Engineer: The target is a MarR family EPS-associated transcriptional regulator from Rhodoferax antarcticus: MNQPQLSPLHEETHLKVLRLLEGNPRLSQREVSEALGVSLGKTNFCFKALVDKGLIKVQSFRKSQNKLAYAYLLTPVGIAEKSALTARFLKRKMVEYEHLQAEIAVLQLEVSGEPASEKP

The starting minibinder is: DIEELKEKLEELKSAIENDDVKESRKAVKEIGKIAKKLEKEGADMDLIGQIKFIVFMGKRMLEKGEVQEEYGVVVIEAIDDLLEKLNQ

The predicted pose of the binder on its target:
Amino acid sequence: MNQPQLSPLHEETHLKVLRLLEGNPRLSQREVSEALGVSLGKTNFCFKALVDKGLIKVQSFRKSQNKLAYAYLLTPVGIAEKSALTARFLKRKMVEYEHLQAEIAVLQLEVSGEPASEKP
Amino acid sequence: DIEELKEKLEELKSAIENDDVKESRKAVKEIGKIAKKLEKEGADMDLIGQIKFIVFMGKRMLEKGEVQEEYGVVVIEAIDDLLEKLNQ
Repeated sequence: MNQPQLSPLHEETHLKVLRLLEGNPRLSQREVSEALGVSLGKTNFCFKALVDKGLIKVQSFRKSQNKLAYAYLLTPVGIAEKSALTARFLKRKMVEYEHLQAEIAVLQLEVSGEPASEKP
Repeated sequence: DIEELKEKLEELKSAIENDDVKESRKAVKEIGKIAKKLEKEGADMDLIGQIKFIVFMGKRMLEKGEVQEEYGVVVIEAIDDLLEKLNQ
């Protein structure tokens, strides 16, 4: 019933994994680990959480006559959660952008107020 | 205990390959016990993550009373990844 709410860092990792799988459902956990630059064990924790929450599921398919393979498919709940995570991540980035704009404005005043002064 | 983990991982892999529900369930249970012991002893969380994933997916593999193929492929791949790490 009550699920622990993810930290902002965990939510970012979940969003990145969901994005990667949406673009390529056939990625292995090792390939996702490499793409994100995180350890395989950390990737495994994330996948376990996503499967446990019903956000992704494993789907088998026949690669060849003798070979079975799998894909990680986003479920309808997973697609909705990806959208919700995207919105929250965007909101955070907009706040960061506003902060950066304010910092740039201060720096521009220190350079004597001339907007595009000489470049290196 | 790492050697015991390796033995049980090989047993699970073999049981999956043989479509053996009973042996698969037994191996998953034993691996789960090893995971809890290692976690209490402060083992590396990367190792714990890999073991817990195998146990979680192994239980899902077996929840319908058969060795479900799609989960079996995933579990075997995870076992191979973990064994590679443990044999280094």

Nothing here is measured; all structures and effects on binding are model predictions.

What does E70G do to the binder?

Analyst: Glu70, in its fourth helix, lies against the target's Val58 and Ser60. The mutant is predicted to bind more weakly and has no reliable placement. Glycine probably gives up those contacts and may loosen the helix.

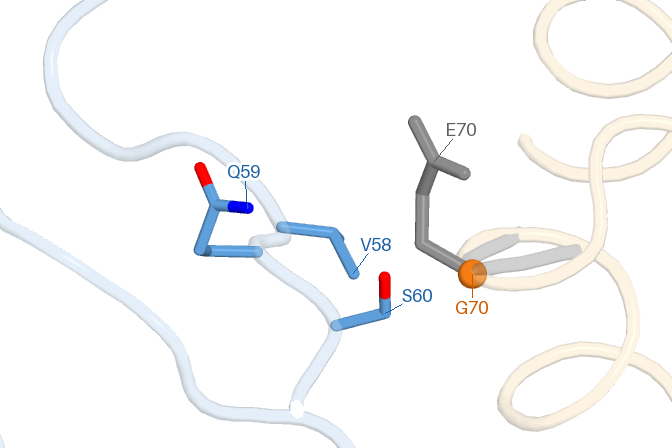
E70G overlaid on the parent's pose near target Val58, Gln59 and Ser60, with the old side chain gray, the new orange and target residues blue. The close-ups each come from a single predicted structure, whose polar contacts are dashed; the text counts only contacts that most of the models share.

Engineer: And I48R+F53L?

Analyst: Both sit in the binder's third helix, where Ile48 grazes target Phe45 and Phe53 rests against target Gln29, Asn44 and Lys48. Computed binding drops sharply, and the pose becomes uncertain. The added charge, the lost ring or both could be responsible.

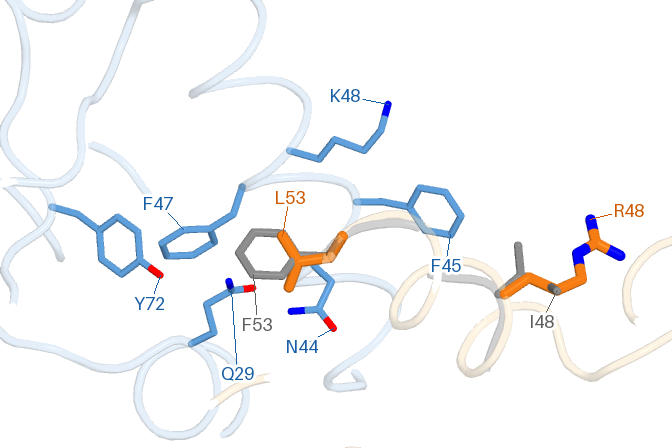
I48R+F53L overlaid on the parent's pose near target Gln29, Asn44, Phe45 and Lys48.

Engineer: What about V74E+E77H?

Analyst: In the fourth helix, Val74 touches target Val58 and Tyr70, while Glu77 leans on that tyrosine and hydrogen-bonds to it. This mutant ranks far worse, with no dependable pose. Burying a charge at 74 could be costly, as could disturbing the hydrogen bond, but the effects can't be separated.

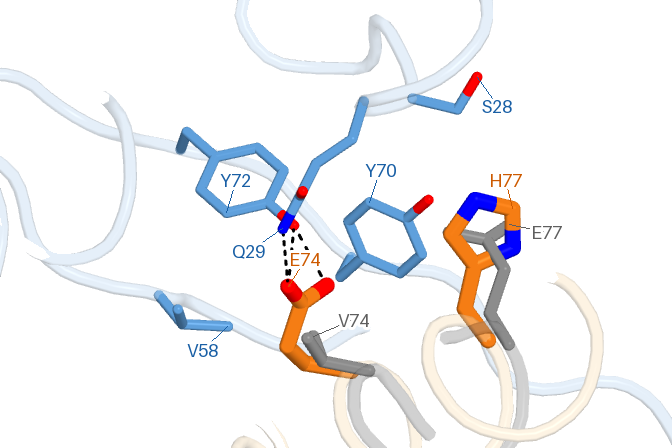
V74E+E77H near target Val58, Tyr70 and Tyr72.

Engineer: How does Q50F+V73E fare?

Analyst: Gln50, in the third helix, contacts target Leu40; Val73, in the fourth, meets target Leu68 and Tyr70. The modelled interaction gets much weaker and the placement is unclear. Glutamate seems ill suited to those greasy neighbors, though the phenylalanine may also hurt.

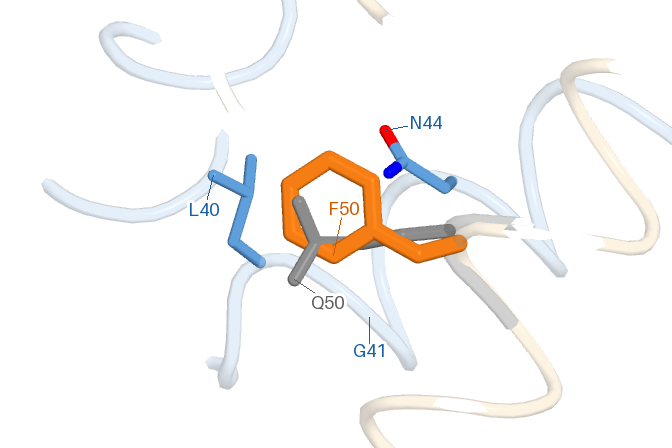
Q50F near target Leu40, Gly41 and Asn44.

Engineer: What happens with F53I alone?

Analyst: It removes the binder's ring from between target Gln29, Asn44 and Lys48. The mutant is predicted to bind much more weakly, without a trustworthy pose. Leucine here was also part of a steep loss, suggesting that a smaller aliphatic group cannot replace the flat aromatic face.

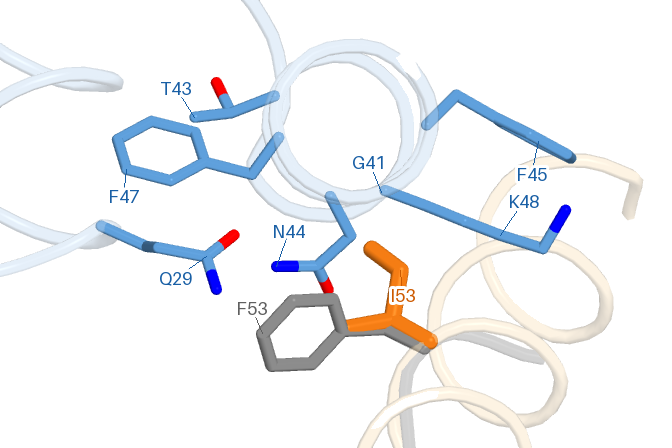
F53I overlaid on the parent's pose near target Gln29, Asn44, Phe47 and Lys48.

Engineer: And F56W?

Analyst: The binder's Phe56, in the third helix, nestles against Lys48, Val51 and Asp52 on a target helix. Computed binding falls a long way, and the model cannot settle on an arrangement. Tryptophan may be too bulky for this spot.

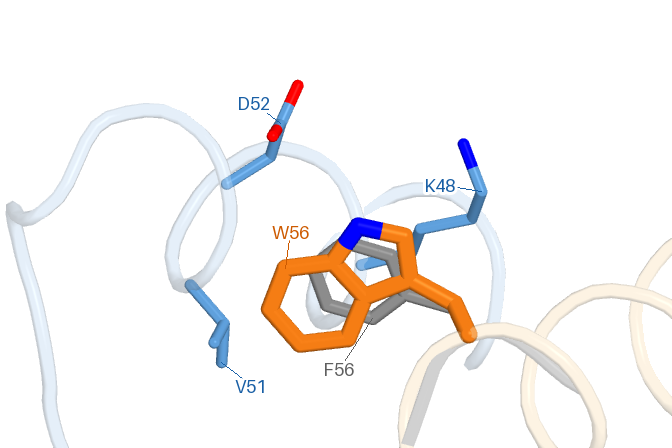
F56W overlaid on the parent's pose near target Lys48, Val51 and Asp52.

Engineer: What comes of K22S+Q50F?

Analyst: Lys22, in the binder's second helix, has no persistent target contact, while Gln50 touches target Leu40. The pair ranks far worse, leaving the pose in doubt. Q50F is now common to two large losses, so a rigid ring may fit poorly there, although it is never tested alone.

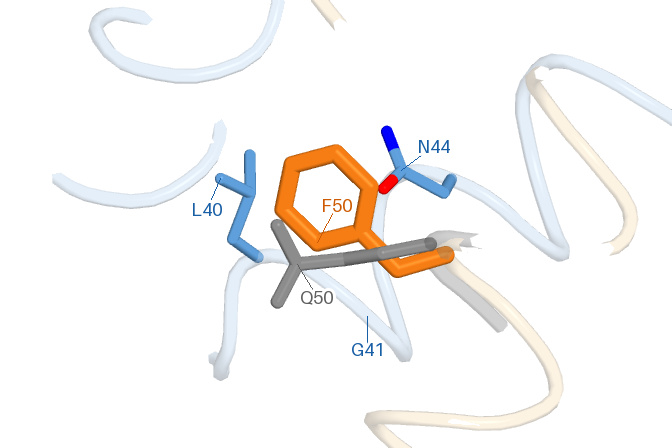
Q50F overlaid on the parent's pose near target Leu40, Gly41 and Asn44.

Engineer: How about F56Y+E70I?

Analyst: Phe56 meets target Lys48, Val51 and Asp52, and Glu70 meets target Val58 and Ser60. The modelled interaction gets weaker. With no convincing pose and two sites changed, the cause stays open.

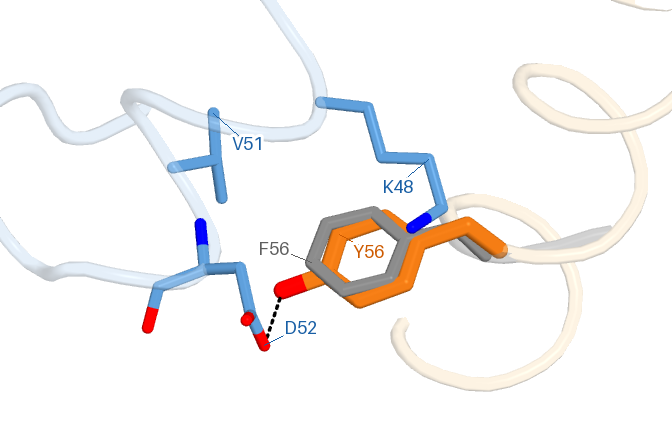
F56Y, from F56Y+E70I, near target Lys48, Val51 and Asp52.

Engineer: And F56Y by itself?

Analyst: This adds just a hydroxyl to the ring beside target Lys48, Val51 and Asp52. Computed binding goes down steeply, again with uncertain placement. Together with tryptophan, it suggests little tolerance for a larger or more polar ring. E70I apparently softened the loss, for reasons the contacts don't reveal.

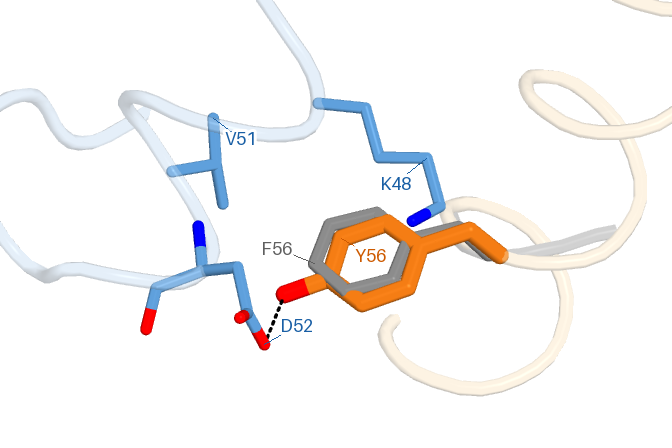
F56Y near target Lys48, Val51 and Asp52.

Engineer: What does D46R do?

Analyst: Asp46, in the binder's third helix, hydrogen-bonds to target Ser39 and the backbone of target Gly41. The mutant is predicted to bind far more weakly and cannot be placed reliably. A short carboxylate suits the start of a target helix, where backbone NH groups are exposed; arginine, long and positive, presumably cannot accept those bonds.

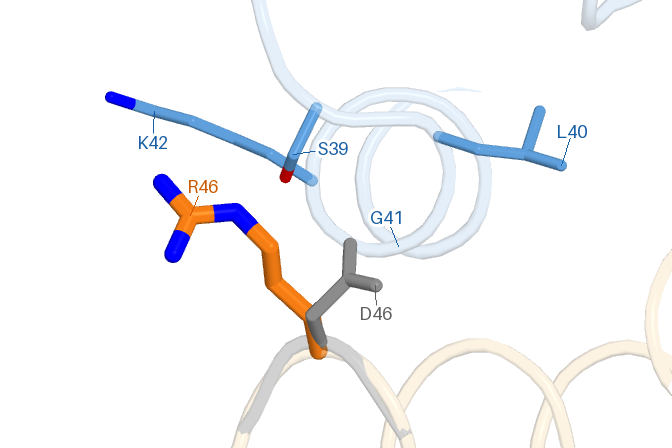
D46R overlaid on the parent's pose near target Ser39, Leu40, Gly41 and Lys42.

Engineer: What about E70N?

Analyst: It shortens and neutralizes the side chain beside target Val58 and Ser60. Computed binding is essentially unchanged, so the parent stays. Asn70 keeps those contacts and adds a hydrogen bond to the backbone of Val58. Given the glycine result, having a side chain seems to matter more than its charge.

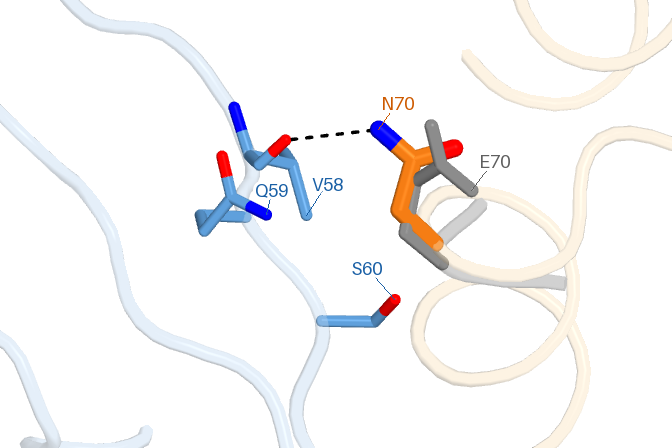
E70N near target Val58, Gln59 and Ser60.

Engineer: And E77P?

Analyst: Glu77 is the binder's hydrogen-bond partner for target Tyr70 and also rests against it. The mutant ranks far worse, with no credible pose. Proline cannot make that side-chain bond and probably distorts the fourth helix too.

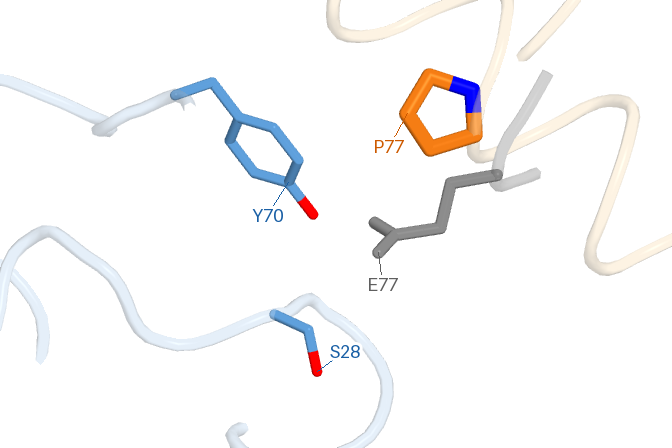
E77P near target Ser28 and Tyr70.

Engineer: How does V73L fare?

Analyst: Val73 sits against Leu68 and Tyr70 on a target strand. The modelled interaction gets much stronger, and this mutant becomes the parent. Leu73 keeps both neighbors and also reaches target Ala69. The longer hydrophobic side chain likely fills the patch better, consistent with the loss seen when glutamate was here, and leucine also favors helices more than valine does.

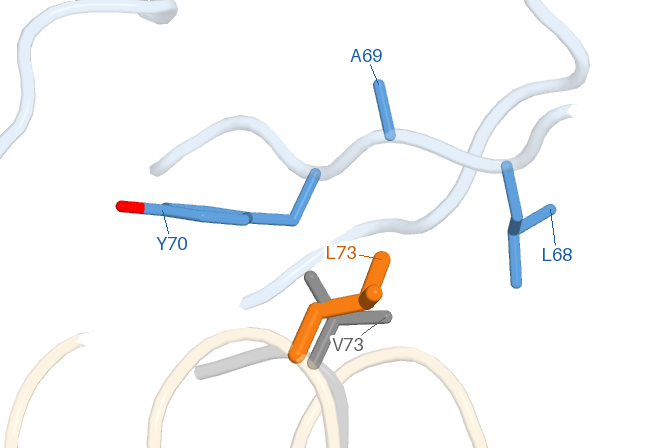
V73L near target Leu68, Ala69 and Tyr70.

Engineer: What happens with G49Y+Y71K?

Analyst: Gly49, in the third helix, only brushes target Gly41, Asn44 and Phe45; Tyr71, in the fourth, contacts target Val58. The mutant ranks far worse than the Leu73 parent, and its pose is unresolved. The new ring might crowd the target, or lysine might cover the valine poorly.

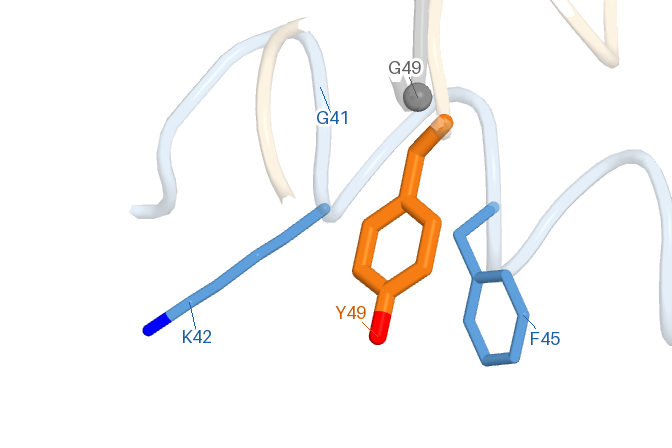
G49Y near target Gly41, Lys42 and Phe45.

Engineer: And K37R?

Analyst: Lys37, in the binder's second helix, has no lasting contact with the target. The mutant ranks about level with the parent and is not kept. Arg37 makes no steady contact either, and it preserves the charge, which probably explains the indifference.

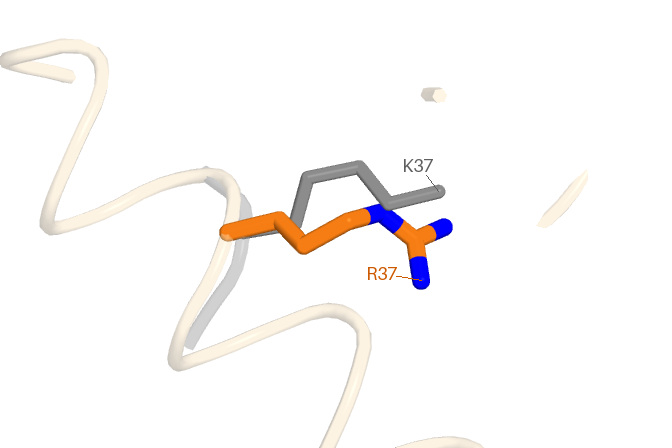
K37R, with no target residue close enough to be drawn.

Engineer: What about G49Y+Q50R?

Analyst: Gly49 skims target Gly41, Asn44 and Phe45, and Gln50 touches target Leu40. This mutant is predicted to bind more tightly and becomes the parent. Tyr49 lies against target Gly41, Lys42 and Phe45, while the binder's Met45 loses its contact with Phe45. Arg50 stays on Leu40, perhaps because it is flexible like glutamine.

The tyrosine plausibly fills space that glycine left empty, but neither mutation can be credited alone. Since Tyr49 is tolerated here, Y71K becomes the likelier cause of the earlier loss, unless the tyrosine needs Arg50.

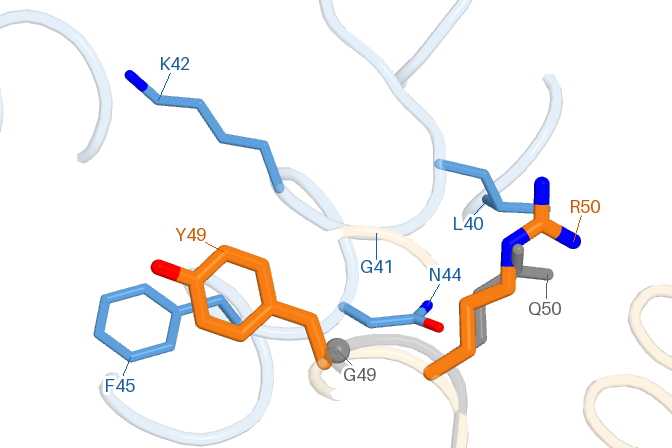
G49Y+Q50R near target Leu40, Gly41, Lys42, Asn44 and Phe45.

Engineer: Which design is best overall?

Analyst: The one carrying G49Y+Q50R+V73L, which ranks far better than the start and has a confidently predicted interface: DIEELKEKLEELKSAIENDDVKESRKAVKEIGKIAKKLEKEGADMDLIYRIKFIVFMGKRMLEKGEVQEEYGLVVIEAIDDLLEKLNQ

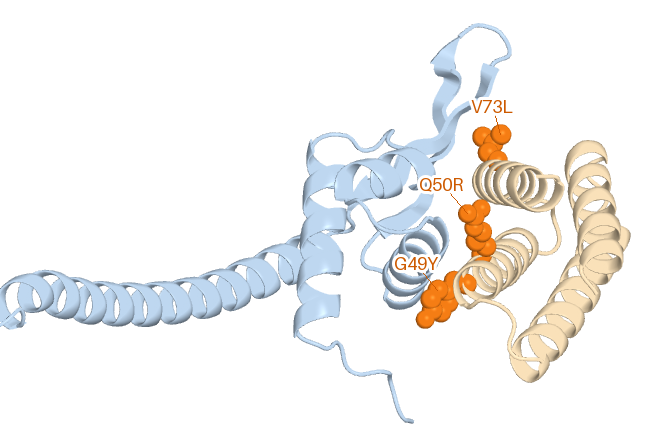
The whole final complex, with the target pale blue, the binder pale orange and side chains that differ from the start as orange spheres.

Engineer: So what does this target want from a binder?

Analyst: On the binder's third helix, the predictions favor Asp46 for hydrogen bonds to target Ser39 and Gly41, and phenylalanines at 53 and 56 against the target helix bearing Lys48. They also favor Tyr49 paired with Arg50, covering target Phe45 and Leu40.

On the fourth helix, they favor leucine at 73, the clearest single gain, with Val74 and Tyr71 covering the target's strand surface around Val58, Leu68 and Tyr70. Glu77 supplies the hydrogen bond to Tyr70, and position 70 accepts glutamate or asparagine. Modelled salt bridges join binder Arg60 to target Asp52, and binder Asp81 and Glu84 to target Arg30, though no mutant tests them.

The predictions argue against arginine at 46, aliphatic replacements at 53, larger rings at 56, glycine at 70 and proline at 77. On the weaker evidence of paired mutations, they also disfavor phenylalanine at 50 and charges at 71, 73 or 74.